The starting design is an 81-residue minibinder that lays its first helix across a surface of Streptomyces guanine deaminase and pairs a short strand with one of the enzyme's own.

Target sequence: MRLAVEQARRNPAFPFGAVIVAVRTGEILASGVNATEDSPVLHGEVAAMNDYVRRHGNHGWAGTTLYTTGEPCPMCVSAMAWADLRRVVWGSSIEEIRRTGIHQMALSAREAAACARSFYSPDMFLGGVLADCTDRLFQEARRLRRRGAGAARFGREGM

Starting binder: SEAELIRESAEIRYEALEYYLEEEGLGDIKDLSKEEVEKLFDETIPDPNKKSSGSTTPDGKYIPPSEMKEEILKLHEEKKQ

Structure prediction before any mutation:
Amino acid sequence: MRLAVEQARRNPAFPFGAVIVAVRTGEILASGVNATEDSPVLHGEVAAMNDYVRRHGNHGWAGTTLYTTGEPCPMCVSAMAWADLRRVVWGSSIEEIRRTGIHQMALSAREAAACARSFYSPDMFLGGVLADCTDRLFQEARRLRRRGAGAARFGREGM
Amino acid sequence: SEAELIRESAEIRYEALEYYLEEEGLGDIKDLSKEEVEKLFDETIPDPNKKSSGSTTPDGKYIPPSEMKEEILKLHEEKKQ
Repeated sequence: MRLAVEQARRNPAFPFGAVIVAVRTGEILASGVNATEDSPVLHGEVAAMNDYVRRHGNHGWAGTTLYTTGEPCPMCVSAMAWADLRRVVWGSSIEEIRRTGIHQMALSAREAAACARSFYSPDMFLGGVLADCTDRLFQEARRLRRRGAGAARFGREGM
Repeated sequence: SEAELIRESAEIRYEALEYYLEEEGLGDIKDLSKEEVEKLFDETIPDPNKKSSGSTTPDGKYIPPSEMKEEILKLHEEKKQ
């Protein structure tokens, strides 16, 4: 979790940080942070998974754990299901992230994974880890987005 | 197994408590009593949505964070040796 939080600080307005770690060794294999300004599908989890493929190729997912600052959305859970990434650890819940003003699909990571159970049986979906720290990241991010509301209005409207 | 999932989940949470103390400038977890670790665990776990805070087994069984507490306290006592 600590390294996912460090990644999240790279995008303080959207602090979705993720790391992929080798289960056997604890080695950091890949990392990512929300990059939705570059592509709408580049959530921190997907960015980390793309970094994993770039560094290590498209194999060995079952021997990894993905740590993320926020509960993965249904899109990211679907990506994990297709990869057979079996171990996921998150901090802040979808509900808590939504309370900070970020749009969230009202479907939990566990519910999304259950929809894929015909081909995906993850070994560990563990939430609420370091949630006091990650919740503060999202709360501060709300303050940054509210301070930038005029800037975001210019950016969204003047682009 | 369920017991292995609980143990692994407890290890991850204990490491997160250690990091939390470091980030808050509250010192080393090894200097805390068993009772202080239990209080820290209880205070840092979100309660309103239990299913977002626990762990899920491969067969879909939800394990709440309260089932990890005893293992966390065991781990703390082992690491204090």

Along that helix, binder L5, S9, I12 and A16 cover a hydrophobic patch formed by target V89, M124, L126, V129 and L130. Around it, binder E8, E23 and E24 form salt bridges with target R87, R9 and R136. Binder G54 and T56 hydrogen-bond, backbone to backbone, with target G127 and F125, while binder Y62 rests against target R110. All structures and binding effects described here are computed rather than measured, and may be mistaken.

The first variant changes the binder's short strand: S to V at position 55, T to R at position 56 and T to K at position 57. Predicted affinity decreases. R56 makes neither of threonine's hydrogen bonds, to target R110 and F125, and V55 leaves target L126. Binder G54 also loses target G127, suggesting that the strand pairing has loosened.

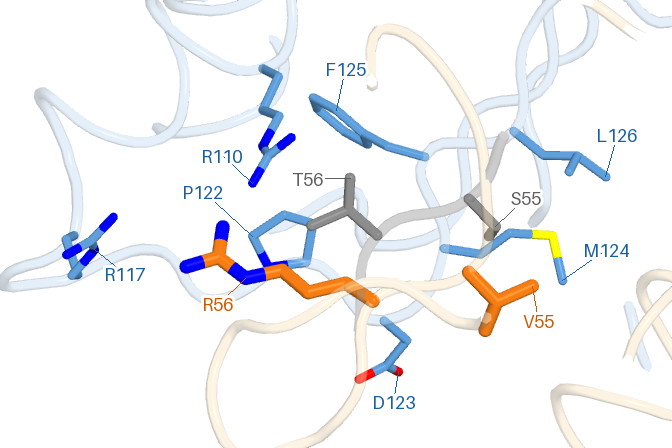
T to R at position 56 and S to V at position 55 near target R110, D123, F125 and L126, with old side chains gray, new ones orange and target residues blue. The close-ups each come from a single predicted structure, whose polar contacts are dashed; some don't hold up in repeat predictions, and the text doesn't count them.

Combining E to R at position 24 with G to A at position 54 scores below the starting design. On the first helix, R24 finds target D132 but faces the like charge of its former partner, R136. In the loop, A54 loses the backbone bond to target G127, perhaps because that geometry needs glycine's flexibility.

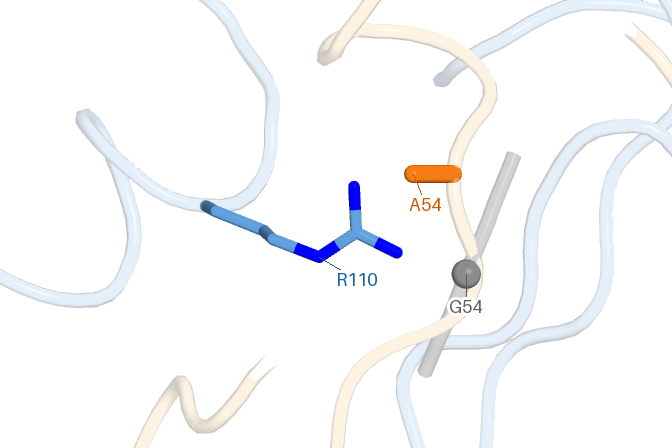
G to A at position 54, beside target R110.

With E to M at position 8, R to I at position 13 and T to L at position 56, the modelled interface deteriorates. Methionine cannot form the salt bridge to target R87, and I13 trades target G127 and V129 for L126. L56 preserves the backbone pairing with target F125 but has no hydroxyl to offer R110.

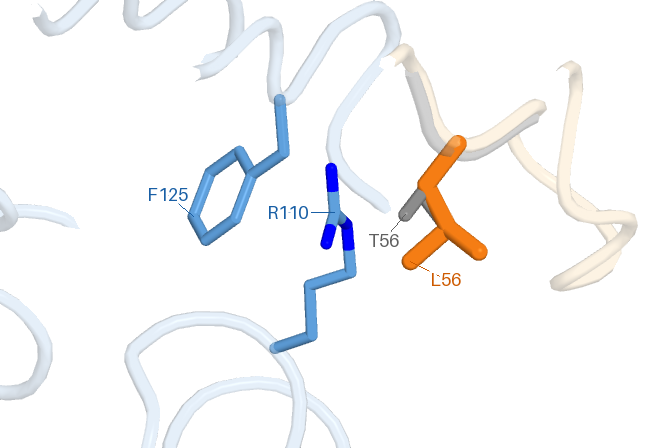
T to L at position 56, with target R110 and F125.

R to Q at position 13, together with T to S at position 44, is predicted to stabilize the complex, and this variant becomes the running best. Q13 stays against target V129, though arginine's bond to G127 is gone. In the second helix, where threonine simply leaned on target D132, S44 makes backbone hydrogen bonds with A131 and D132. Binder Y20 gains a bond to D132 too. Closer seating of this region may explain the gain, but neither substitution is tested alone.

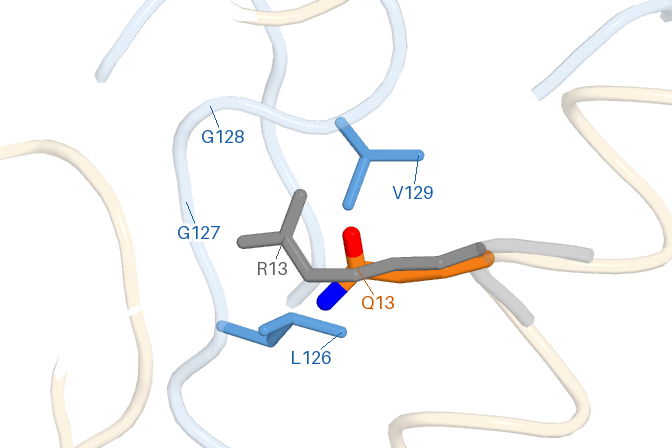
R to Q at position 13, alongside target L126 through V129.

Next come K to E at position 50, G to D at position 54 and Y to V at position 62. Predicted affinity decreases sharply. Reversing the charge at position 50 removes a salt bridge to target E95, D54 loses target G127, and valine no longer reaches target R110. Farther away, binder Y20 lets go of target L130, D132 and C133.

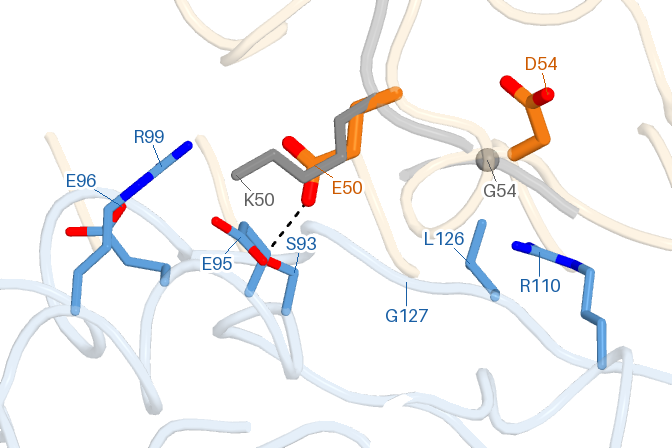
K to E at position 50 and G to D at position 54, near target S93, E95, R110 and G127.

A loop variant, S to Q at position 53 with G to F at position 54, scores far below the running best. The backbone bond to target G127 shifts from binder position 54 to 53, and binder Y20 again loses its contacts. Alanine, aspartate and phenylalanine all forfeit the same bond, which suggests that position 54 has little tolerance for any side chain.

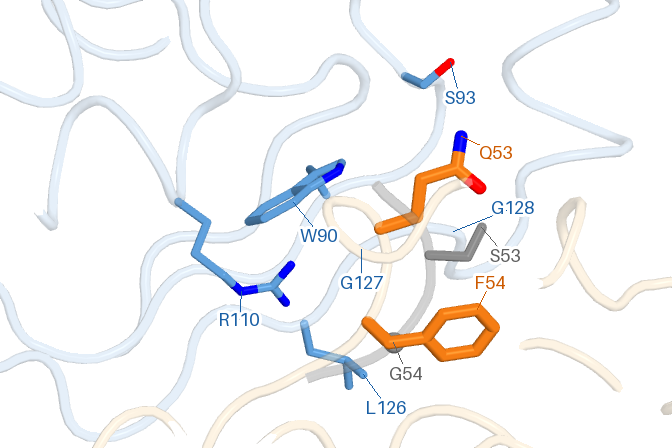
S to Q at position 53 and G to F at position 54, near target R110 and G127.

E to Q at position 8 with P to S at position 58 is predicted to destabilize the complex. Glutamine reduces the salt bridge with target R87 to a hydrogen bond, a plausible cost of losing the charge. Loop position 58 only grazes target S121 to D123 with either residue, although proline's rigidity may also matter.

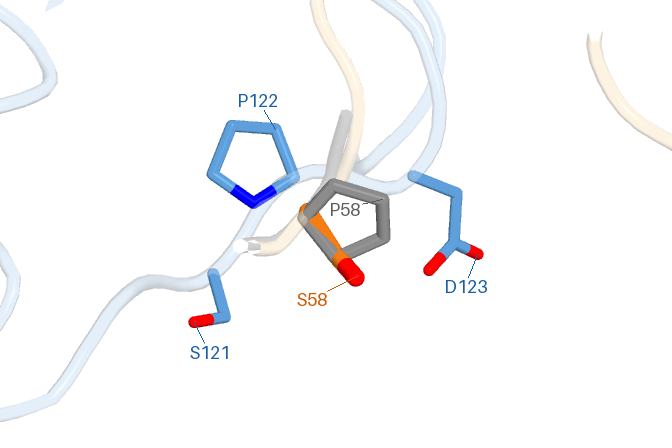
P to S at position 58, by target S121, P122 and D123.

When S to K at position 44, S to V at position 52 and Y to W at position 62 are combined, the modelled interface deteriorates greatly. K44 gains a salt bridge to target D132 but loses serine's backbone bonds. V52, in the third helix, loses hydrogen bonds to target E71, W90 and R110, as though this polar site rejects a nonpolar group. The bulkier W62 only brushes target R110, and binder Y20 disengages.

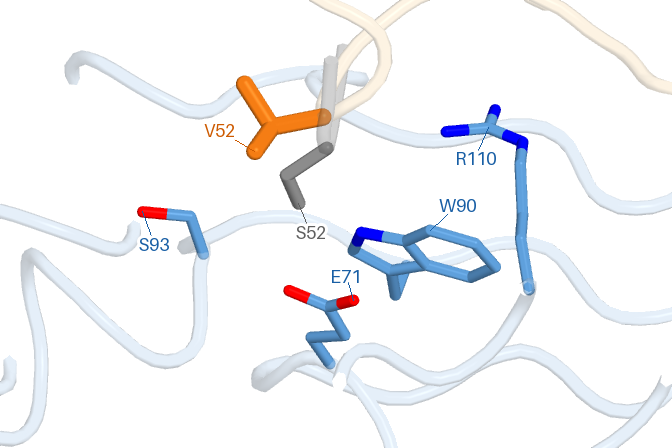
S to V at position 52, among target E71, W90, S93 and R110.

The variant with Y to L at position 19 and Y to E at position 62 scores far below the running best. The first tyrosine lay against target R2 and L130, the second against R110. Losing both aromatic surfaces may be the cause, but the variant cannot be placed reliably on the target, so its contacts are unknown.

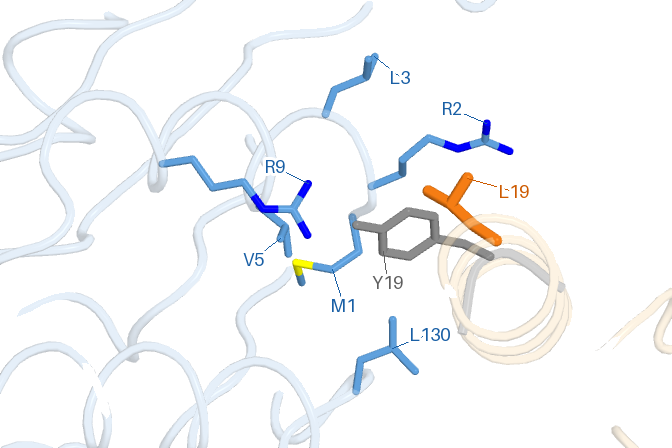
Y to L at position 19, overlaid on the earlier design's pose near target R2 and L130.

With P to E at position 48, N to D at position 49 and S to A at position 53, predicted affinity increases, and all three are carried forward. Positions 48 and 49 in the third helix previously made no lasting contact. Now E48 lies against target R99 and bonds to S93 through its backbone, while D49 hydrogen-bonds to both the backbone and side chain of target S93 and touches A131. A53 stays peripheral. The new contacts appear to outweigh nearby like charges on target E96 and D135, and the bonds lost by binder K50 and K51.

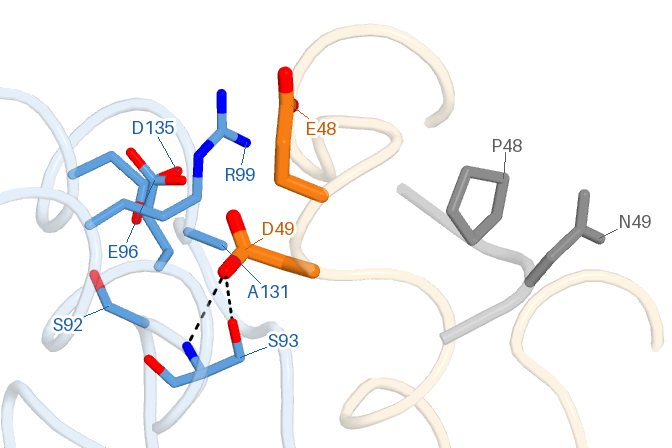
N to D at position 49 and P to E at position 48 near target S93, R99 and A131, with the old binder overlaid on the new pose.

E to A at position 23, E to R at position 43 and A to R at position 53 are together predicted to destabilize the complex severely. A23 gives up the salt bridge to target R9, while R43 gains one to target D132. Binder D49 loses its hold on target A131 and the S93 backbone, possibly because the large R53 disturbs the neighbouring helix.

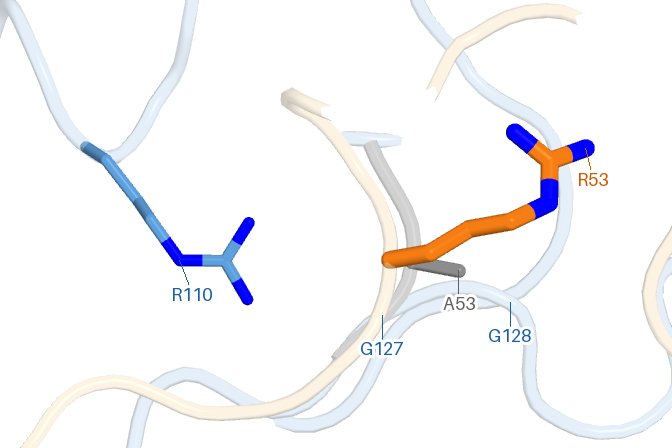
A to R at position 53, near target R110, G127 and G128.

Y to F at position 62 with P to A at position 65 leaves predicted affinity about the same, and neither is kept. Phenylalanine lies against target R110 as tyrosine does, implying that the ring matters more than its hydroxyl. Position 65, in the fourth helix, stays clear of the target.

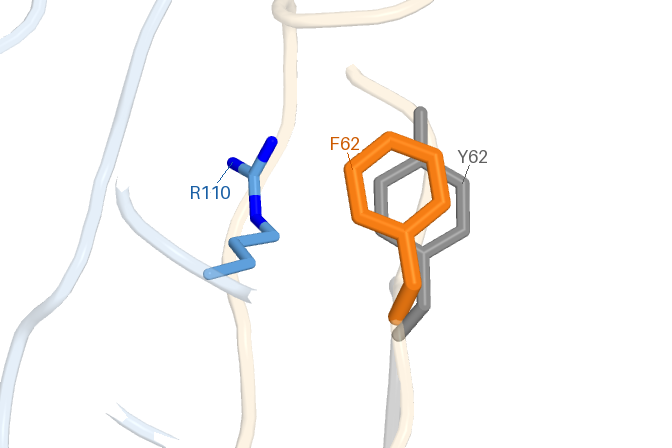
Y to F at position 62, beside target R110.

Pairing L to A at position 21 with E to K at position 43 scores above the running best and replaces it. Position 21 has no persistent target contact before or after. In the second helix, K43 removes a negative charge near target D132 but brings a positive one near R136. Binder Y20 settles against target D132, while binder E24 nears that like charge and binder E23 loses its salt bridge. These contacts do not clearly explain the gain.

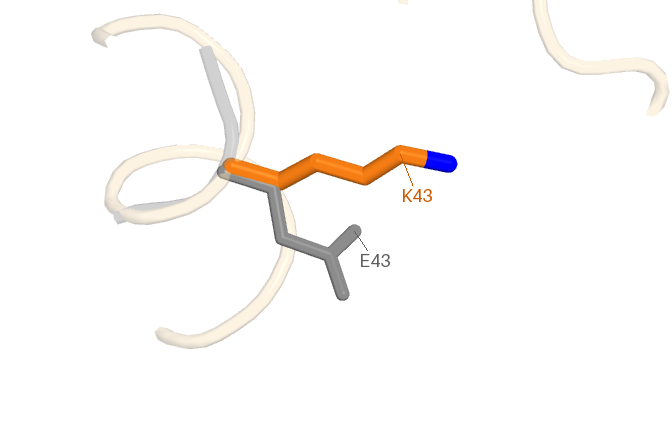
E to K at position 43, with no target residue near enough to draw.

Another variant makes Y to F at position 19, K to R at position 43 and D to V at position 49. Predicted affinity decreases steeply. F19 retains target R2 and L130 and adds V5, and R43 only skims target D132. V49 still touches target S93 but makes no hydrogen bond to it. That seems the likeliest cost, and new salt bridges from binder E22 and E23 do not rescue the variant.

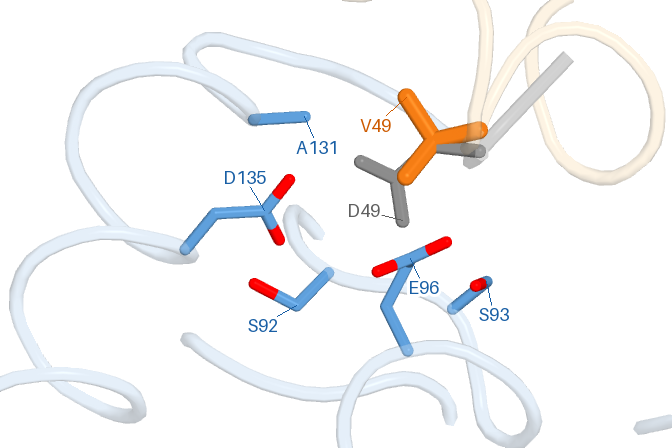
D to V at position 49, near target S93, E96 and A131.

After L to F at position 5 and E to D at position 24, both on the first helix, the modelled interface deteriorates. The larger F5 slips off target M124. D24, apparently too short to reach target R136, loses that salt bridge while remaining near the negative charge of target D132.

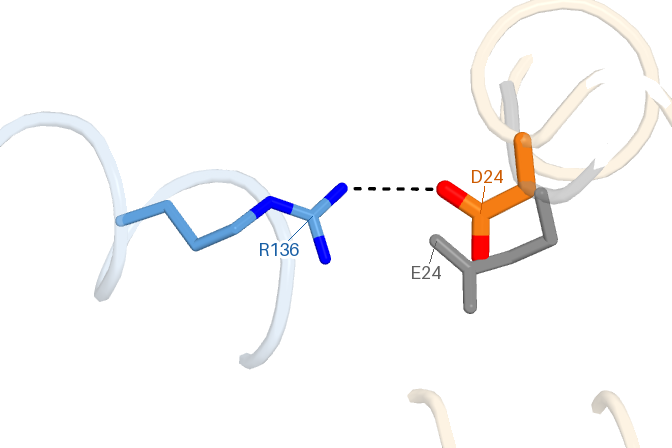
E to D at position 24, with target R136.

E to D at position 8 with T to R at position 57 scores below the running best. D8 keeps the salt bridge to target R87, and R57 gains a bond to the backbone of target D123, where threonine only grazed P122. Binder Y62, however, parts from target R110, which may outweigh the new bond.

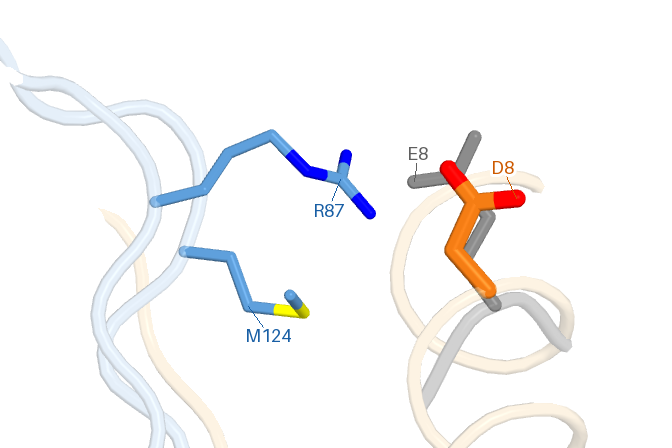
E to D at position 8, near target R87 and M124.

The best design overall is the one completed by the substitutions at positions 21 and 43. It carries Q13, A21, K43, S44, E48, D49 and A53, scores far above the start, and has a confidently predicted interface.

Final binder: SEAELIRESAEIQYEALEYYAEEEGLGDIKDLSKEEVEKLFDKSIPDEDKKSAGSTTPDGKYIPPSEMKEEILKLHEEKKQ

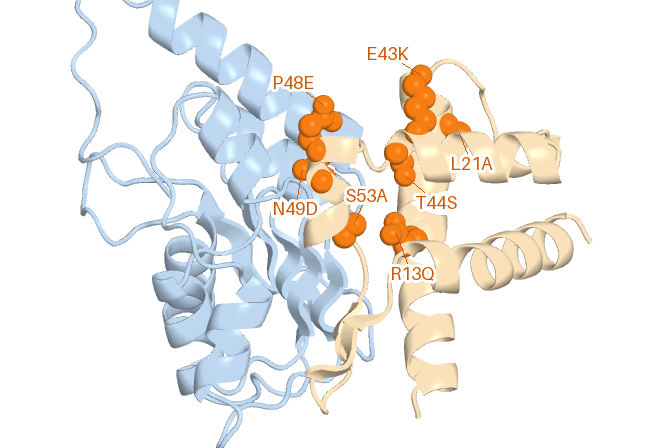
The final complex, with the target pale blue, the binder pale orange and the substituted side chains as orange spheres.

The predictions favor a binder whose first helix covers the target's hydrophobic patch with L5, I12, A16 and aromatic residues at 19 and 20, flanked by glutamates at 8 and 24 for target R87 and R136. The salt bridge from binder position 23 appears dispensable. They also favor small polar residues that allow close hydrogen bonding: binder S44 by target A131 and D132, binder D49 at target S93, and binder S52 at target E71 and W90. Binder G54 and T56 maintain the backbone pairing, and tyrosine or phenylalanine at 62 covers target R110.

Because the substitutions come in groups, these preferences remain inferences. The changes to avoid appear to be any side chain at 54, nonpolar replacements at 49, 52 or 56, and new salt bridges gained at the expense of backbone hydrogen bonds.